# Editing an antibody Fv against ZapA

The target was ZapA, a cell division protein from a Deltaproteobacteria bacterium.

Target sequence, possibly a single domain: MDDEKVLALARMVDTRMRDVAKASPTASSLQIAVLAALDLASEGGVAAQAEEKYQERLEGVTLEVKERAERMLGMLSGSLA

The site centred on a loop of small residues, target S24 to S28, and its flanking helices, where nonpolar target L35 and L38 lay beside acidic D39.

Starting Fv: VH: QVQLVQSGAEVKKPGASVKVSCKASGYISEHSINHWVRQAPGQGLEYMGWIYRGLGVTNYAQKFQGRVTMTRDTSISTVYMEVRRLRSDDTAVYYCATDDGNTLVWGQGTLVTVSS VL: DIVMTQSPSSLSASVGDRVTITCRASQNLLEPPHWYQHEPGKAPKLLIYAKGDLQGGVTSRFSGSGSGTDFTLTISTLQPEDFATYYCLQGWDLPYTFGGGTKVDIK

Backbone model:
């Protein structure tokens, strides 16, 4: 994945996190990240159904974001517990 | 400002189930979280769990895992909370609360009485 | 679950007093707790978000401070409408958990 695509994905994640944060001021930073990742994973699944030539990239990125968010939540909760 | 209206008080027997509704008047973002909190007589506030309106993702406090189900119907801006296998110590006022982007808006509370 | 221990459980104070309420978490929180006010006969009211911002419409008499495991709610000049029970709520780690509450009574 080249640098331009990484930056575009970072902006997409940042935008979704801002949307969740604005709508849910009671959510923690970790909860915002997890919910944003789940939103994007849900959309990536729909996008993969609609566009075959982007499917491998969308599925791969969506899965990675979701897995990293779940791992971060588990790791931070475990470390701080 | 959004208002939350909860369903009316209920009297139940031990072993029954109760389902409390919480309807929003006005717009609530699909990215908003709805919280459920209860207070038993003479006790402090107890957090029950939350539901994410857009996807319906839930998280429950461990004490309620397996007995509580939270759902939503986005077409009528309503969230639901169901407690199954009621016990006398489930007697409480149950509150819903939703972020509206600026404030945390609360429902008026629903008294559920479990007589044993 | 993270246990939030509030102290004192109750206090008596006069209008105009400076009141401090503490909340201790059983483990470090990377974000501080929320603070709630609960008046008899009303729904709970969020006073201070975890990030320290006041909820819209909340007077600046309320402030939150602290980090790690120790957190404080301060009421700079107690008013008649401030006689209520106050709760901290940690929302850092799931499940969210309330402190035991602090009842502020009229002296």
């Amino acid at each position: 994945m080249d640098d331009e695509k990484v930056l575009a994905l970072a902006r997409m994640v940042d935008t979704r996190m801002r949307d969740v944060a604005k709508a849910s001021p009671t959510a923690s930073s970790l909860q915002i990240a997890v919910l944003a990742a789940l939103d994007l994973a849900s959309e990536g699944g729909v996008a993969a159904q609609a566009e075959e030539k982007y499917q491998e990239r969308l599925e791969g990125v969506t899965l990675e974001v979701k897995e990293r968010a779940e791992r971060m939540l588990g790791m931070l909760s475990g470390s701080l517990a | 400002q959004v208002q939350l209206v909860q369903s009316g008080a209920e009297v139940k027997k031990p072993g029954a189930s109760v389902k409390v509704s919480c309807k929003a008047s006005g717009y609530i973002s699909e990215h908003s979280i709805n919280h459920w909190v209860r207070q038993a007589p003479g006790q402090g506030l107890e957090y029950m769990g939350w539901i994410y309106r857009g996807l319906g993702v839930t998280n429950y406090a461990q004490k309620f895992q397996g007995r509580v189900t939270m759902t939503r119907d986005t077409s009528i801006s309503t969230v639901y909370m169901e407690v199954r296998r009621l016990r006398s110590d489930d007697t409480a006022v149950y509150y819903c609360a939703t972020d509206d982007g600026n404030t945390l808006v609360w429902g008026q509370g629903t008294l559920v009485t479990v007589s044993s | 679950d993270i246990v939030m221990t509030q102290s004192p459980s109750s206090l008596s104070a006069s209008v105009g007093d400076r009141v401090t309420i503490t909340c201790r978490a059983s483990q470090n929180l990377l974000e501080p707790p929320h603070w709630y006010q609960h008046e008899p006969g009303k729904a709970p009211k969020l006073l201070i978000y975890a990030k320290g911002d006041l909820q819209g419409g909340v007077t600046s008499r309320f402030s939150g401070s602290g980090s790690g495991t120790d957190f404080t709610l301060t009421i700079s000049t107690l008013q008649p409408e401030d006689f209520a029970t106050y709760y901290c709520l940690q929302g850092w780690d799931l499940p969210y958990t309330f402190g035991g509450g602090t009842k502020v009574d009229i002296k």

Initially, heavy D99 and light H34 and Y49 met the loop, while heavy CDR-H2 lay against the following helix. Structures were computed and the effect of each edit was judged from the predicted interface, with nothing measured. Numbering is sequential along each chain.

## 1. Heavy L55F

Heavy L55F ranked lower than the starting design, which remained the baseline. The CDR-H2 leucine had rested against target L38 and D39. The variant could not be placed reliably, so a poor fit of the larger, rigid ring was only a possible explanation.

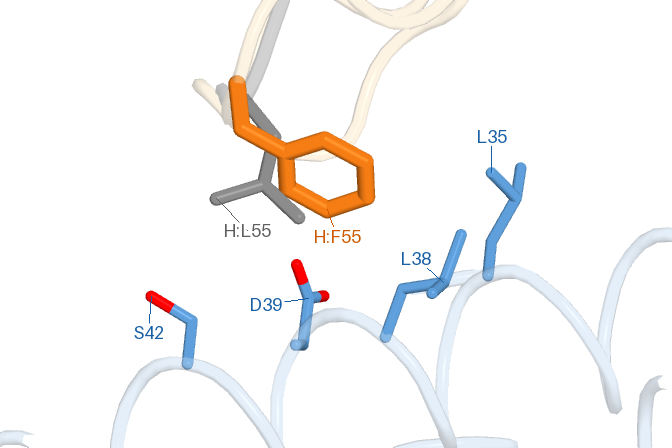
Heavy L55F near target L35, L38 and D39, with the old side chain gray, the new one orange and target residues blue. Here and below, any dashes link polar atoms that lie close in one sampled model; the discussion ignores those that don't recur across predictions.

## 2. Light G91N

With light G91N, predicted affinity rose, and the edit was kept. The CDR-L3 glycine had only grazed target S28. Asparagine lay against S28, bonded to it through its own backbone, and hydrogen-bonded to the target T26 backbone. This added grip on the loop apparently outweighed the loss of light H34's bond to T26.

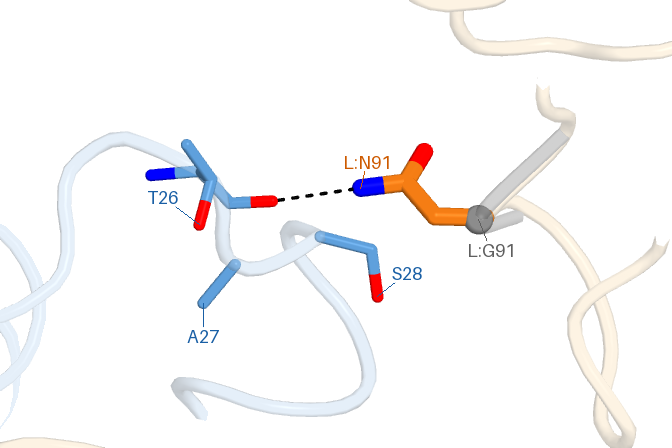
Light G91N beside target T26, A27 and S28.

## 3. Heavy W50R + Y52F

Heavy W50R + Y52F was a far poorer predicted binder. In CDR-H2, the tryptophan had covered target Q31 and L35, while the tyrosine touched L35 and hydrogen-bonded to target D39. No dependable pose emerged. Placing a charge beside a leucine and removing a hydroxyl could each have hurt.

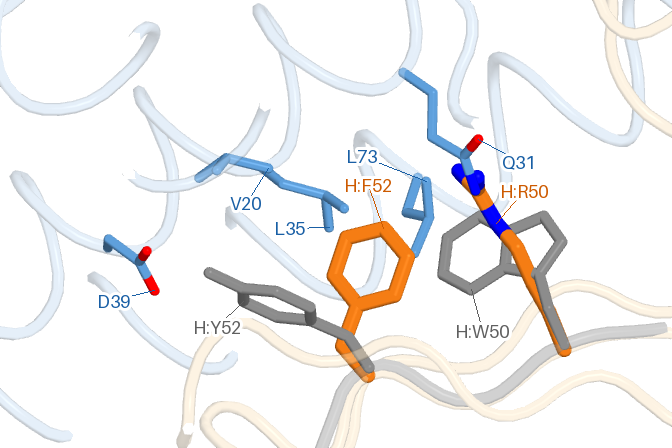
Heavy W50R + Y52F with target Q31, L35 and D39.

## 4. Heavy G54N + L104Q

Heavy G54N + L104Q ranked higher and became the baseline. Neither old residue had held a consistent contact. Heavy N54 in CDR-H2 now hydrogen-bonded to target D39, while heavy Q104 in CDR-H3 brushed target T26. Light H34 regained its bond to T26, and heavy S32 lost its bond to the target A23 backbone. An amide donor suits a carboxylate, but neither edit could be credited separately.

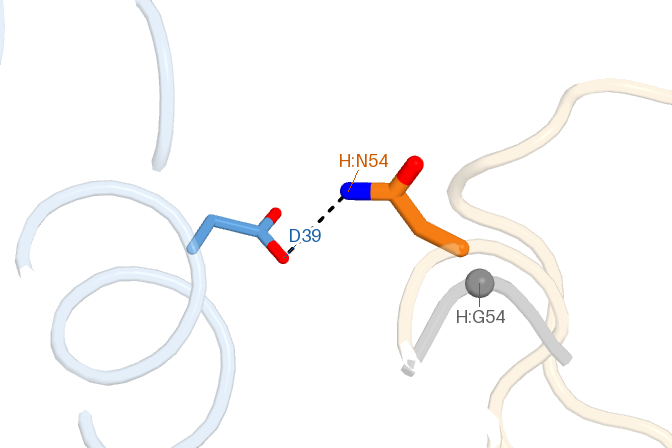
Heavy G54N beside target D39.

## 5. Heavy D99Y + light Y49N

Predicted binding was weaker with heavy D99Y + light Y49N. The CDR-H3 aspartate had nestled against target S24, P25 and T26, hydrogen-bonding to the side chain and backbone of T26. Tyrosine lay on target A23 and P25 without those bonds. The light framework edit also gave up contact with P25 and T26, so both edits probably loosened the loop, although heavy S32 recovered its bond to A23.

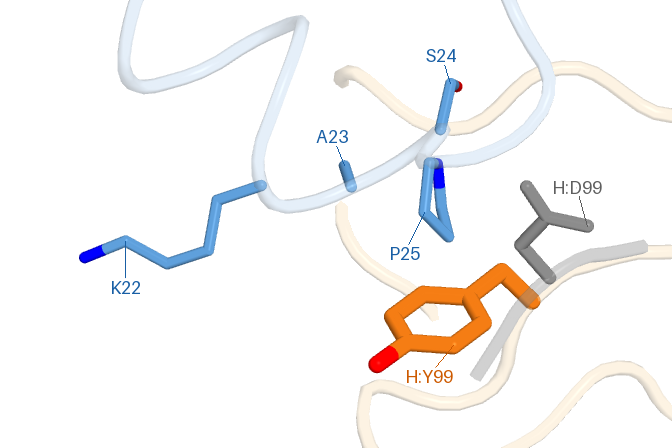
Heavy D99Y with target K22 to P25.

## 6. Heavy D99T

Heavy D99T alone made predicted affinity fall sharply. Threonine touched only target P25, with no bonds to target T26. Its short, branched side chain presumably could not match the reach of a carboxylate that can accept hydrogen bonds from both a hydroxyl and a backbone NH.

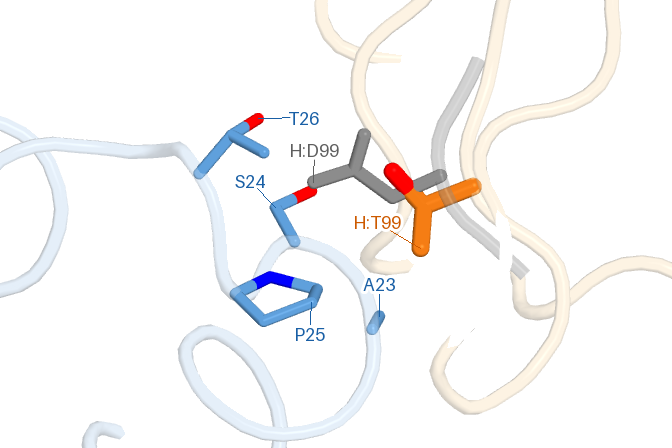
Heavy D99T with target A23 to T26.

## 7. Heavy Y52F

On its own, heavy Y52F ranked lower. The ring stayed against target L35, but its contact and hydrogen bond with target D39 disappeared and the pose moved. Since phenylalanine lacks only the hydroxyl, that group probably helped position CDR-H2. The steeper fall in variant 3 suggested that heavy W50R had carried an additional cost.

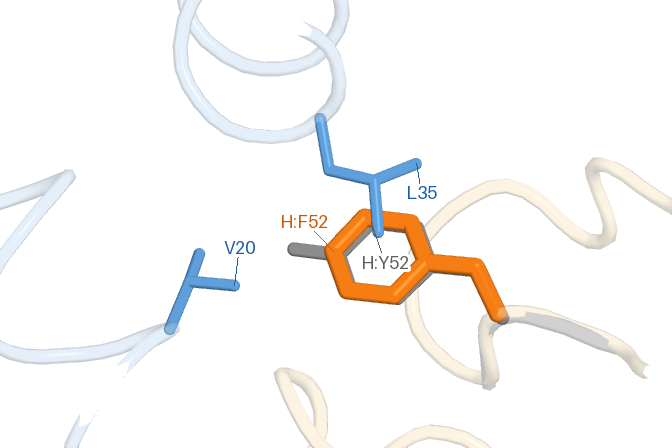
Heavy Y52F near target V20 and L35.

## 8. Heavy D99P + light E31R

Heavy D99P + light E31R was predicted to bind much more weakly. The CDR-L1 glutamate had touched target S28 and hydrogen-bonded to the side chain and backbone of target S29. The new pose was uncertain, but neither proline nor arginine offers the side-chain acceptors these acids had presented to target T26 and S29.

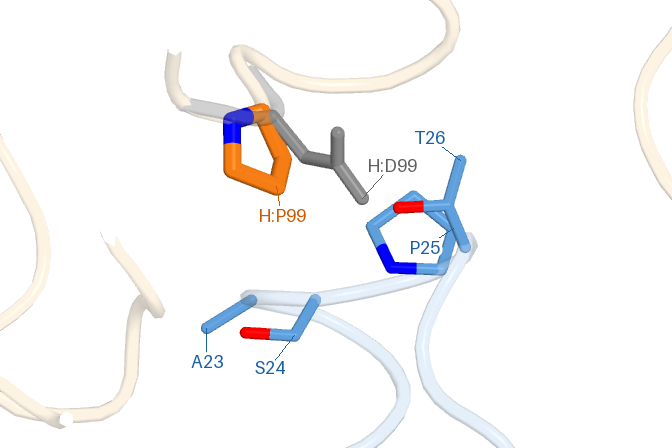
Heavy D99P with target A23 to T26.

## 9. Heavy E30T + light N91D

Heavy E30T + light N91D ranked far lower. Heavy position 30, in CDR-H1, had no lasting contact in either form. Light D91 lost the asparagine's bond to the target T26 backbone and merely skimmed T26 and S28 in an altered pose. Aspartate normally cannot donate to a backbone carbonyl, a plausible cause that was not tested alone.

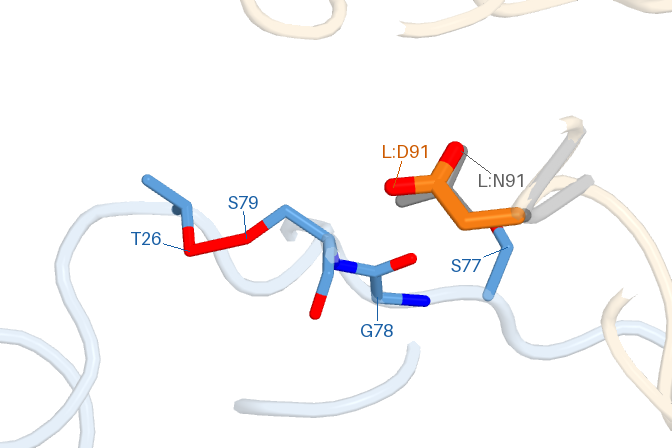
Light N91D with target T26 and S77 to S79.

## 10. Heavy D99N + light E31Q

Predicted binding was far weaker for heavy D99N + light E31Q. The acids that had bonded to target T26 and S29 became amides of similar size, and the complex could not be modelled with confidence. This suggested that charge or acceptor strength mattered at one or both positions.

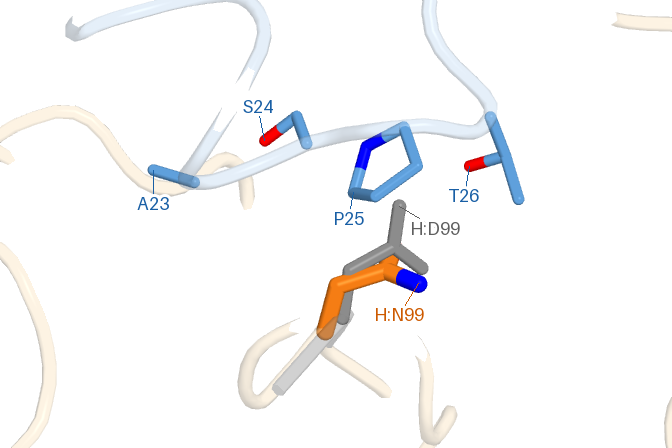
Heavy D99N with target A23 to T26.

## 11. Heavy W50F + G101F

Heavy W50F + G101F gave a poorer predicted binder. Heavy position 50 left target Q31 and L35 for target L76. In CDR-H3, heavy F101 met target K22 and A23, where glycine had grazed target P25, and light N91 and Y96 gained contacts with Q31. The additions may not have made up for the tryptophan's broad coverage.

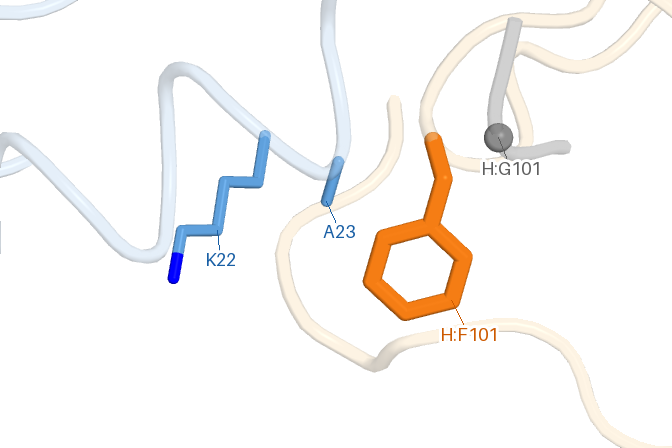
Heavy G101F beside target K22 and A23.

## 12. Heavy E30K + N102D

Heavy E30K + N102D was predicted to bind more tightly and was carried forward. Neither position, in CDR-H1 and CDR-H3 respectively, engaged the target consistently before or after. The pose changed, but direct contacts did not explain the gain.

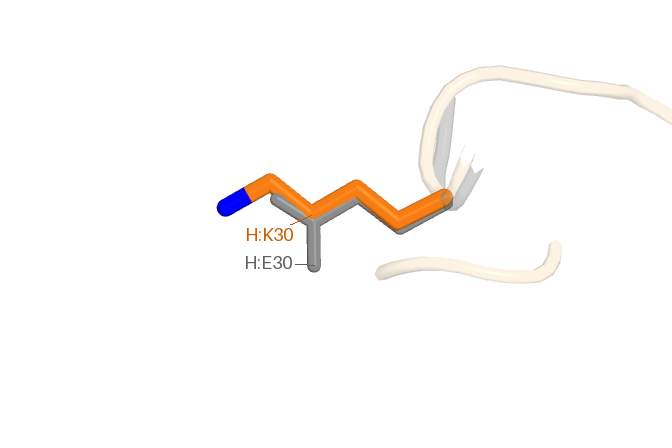
Heavy E30K, with no target residue near enough to draw.

## 13. Heavy D99H + light H34Y

Predicted affinity fell steeply with heavy D99H + light H34Y. Heavy H99 still bonded to the target T26 side chain but lost the backbone bond and contact with target S24. In CDR-L1, light Y34 reproduced its predecessor's contacts with T26. The visible losses pointed toward heavy position 99, without excluding a cost from the tyrosine.

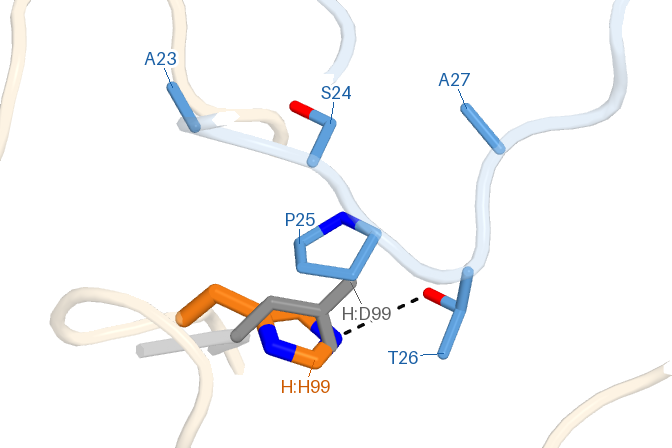
Heavy D99H with target A23 to A27.

## 14. Heavy S32D + light Y49L

Heavy S32D + light Y49L ranked below the baseline. Heavy position 32, in CDR-H1, still brushed target A23 and S24, and leucine kept the tyrosine's contacts with target P25 and T26. Light N91 even gained contacts with target S28, leaving the decline unexplained.

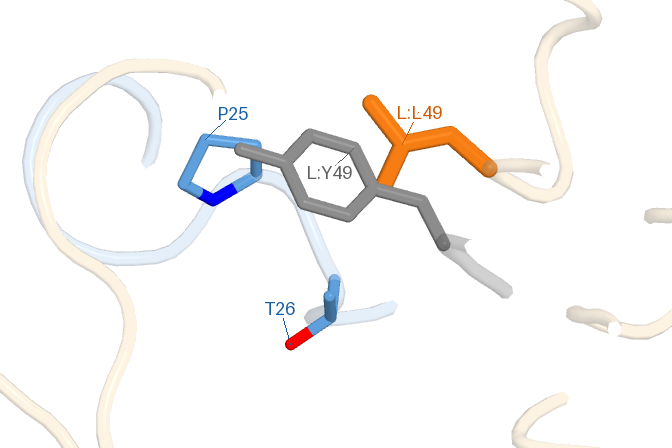
Light Y49L beside target P25 and T26.

## 15. Light K51F + P95R

Light K51F + P95R had stronger predicted binding and became the baseline. Neither position, in CDR-L2 and CDR-L3 respectively, held a stable contact in either design. However, the pose shifted: the backbones of light N91 and W92 bonded to target S28, and light L94 reached target L30. Replacing the rigid proline may have let CDR-L3 settle differently, though either edit could have been responsible.

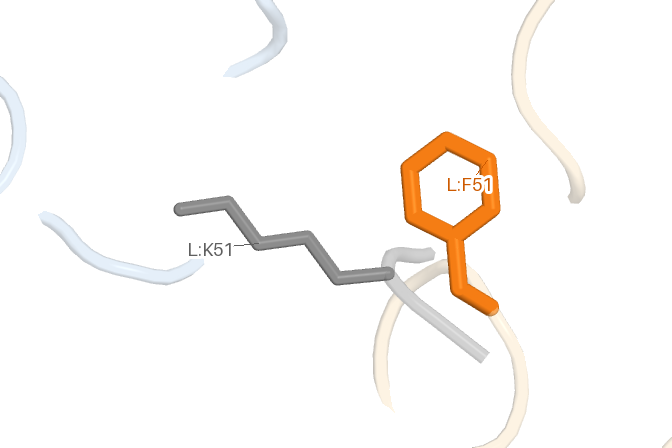
Light K51F, with no target residue within drawing range.

## 16. Heavy N54S + light H34Y

Heavy N54S + light H34Y was a poorer predicted binder. Serine kept a hydrogen bond to target D39 and tyrosine kept the contacts with target T26, but light W92 lost its bond to target S28. The bulkier tyrosine might have nudged CDR-L3, or the shorter serine might have bonded less well.

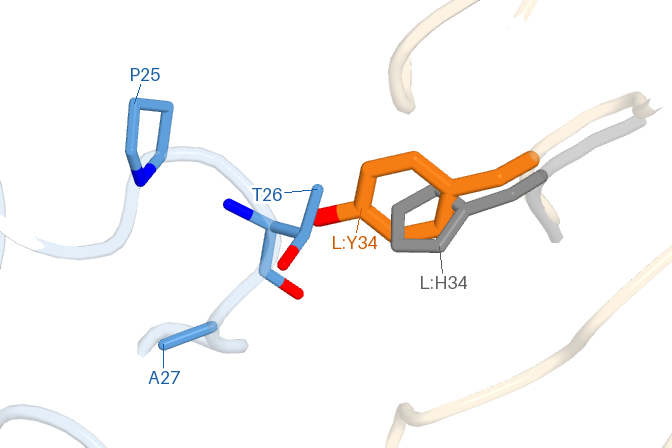
Light H34Y with target P25, T26 and A27.

## 17. Heavy S32A + T103K

Heavy S32A + T103K left predicted affinity about unchanged and was not kept. Alanine skimmed target A23 and S24 as serine had, and heavy position 103 in CDR-H3 remained without a regular partner. The serine hydroxyl seemed to contribute little here.

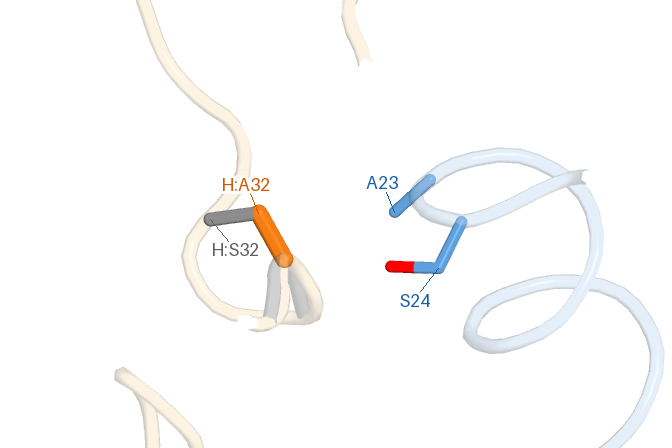
Heavy S32A beside target A23 and S24.

## The final design and what the target wants

Variant 15 was the best overall, carrying heavy E30K + G54N + N102D + L104Q and light K51F + G91N + P95R. It ranked far higher than the start, with moderate confidence in its predicted interface.

Final Fv: VH: QVQLVQSGAEVKKPGASVKVSCKASGYISKHSINHWVRQAPGQGLEYMGWIYRNLGVTNYAQKFQGRVTMTRDTSISTVYMEVRRLRSDDTAVYYCATDDGDTQVWGQGTLVTVSS VL: DIVMTQSPSSLSASVGDRVTITCRASQNLLEPPHWYQHEPGKAPKLLIYAFGDLQGGVTSRFSGSGSGTDFTLTISTLQPEDFATYYCLQNWDLRYTFGGGTKVDIK

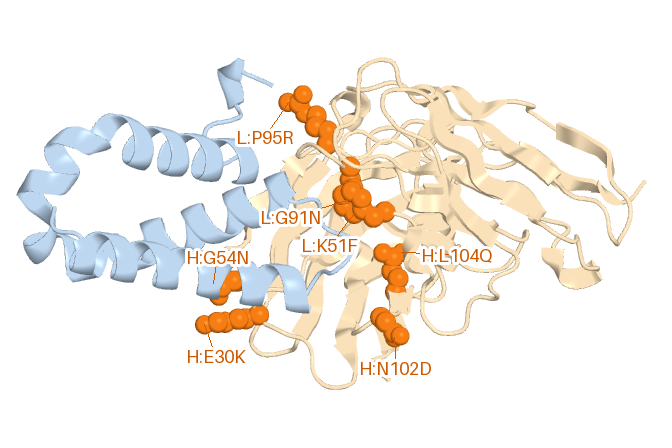
The final complex, with the target pale blue, the binder pale orange and side chains that differ from the start as orange spheres.

Around the target loop, the predictions favored well-matched hydrogen bonding: aspartate at heavy 99 and asparagine at light 91, both directed at target T26. Light E31 at target S29, and light H34 and Y49 against the loop, also appeared worth keeping, though they were changed only in pairs.

Along the helix, they favored nonpolar cover for target L35 and L38 from heavy W50, Y52 and L55, with donors for target D39 from the heavy Y52 hydroxyl and, less certainly, heavy N54. Heavy H31, I33 and V57 and light L94 and Y96 also lined the interface but were untested.

The predictions argued against replacing heavy D99, removing the heavy Y52 hydroxyl, putting phenylalanine at heavy 55 and, probably, placing an acid at light 91. With that core intact, they sometimes also favored edits outside the contact surface.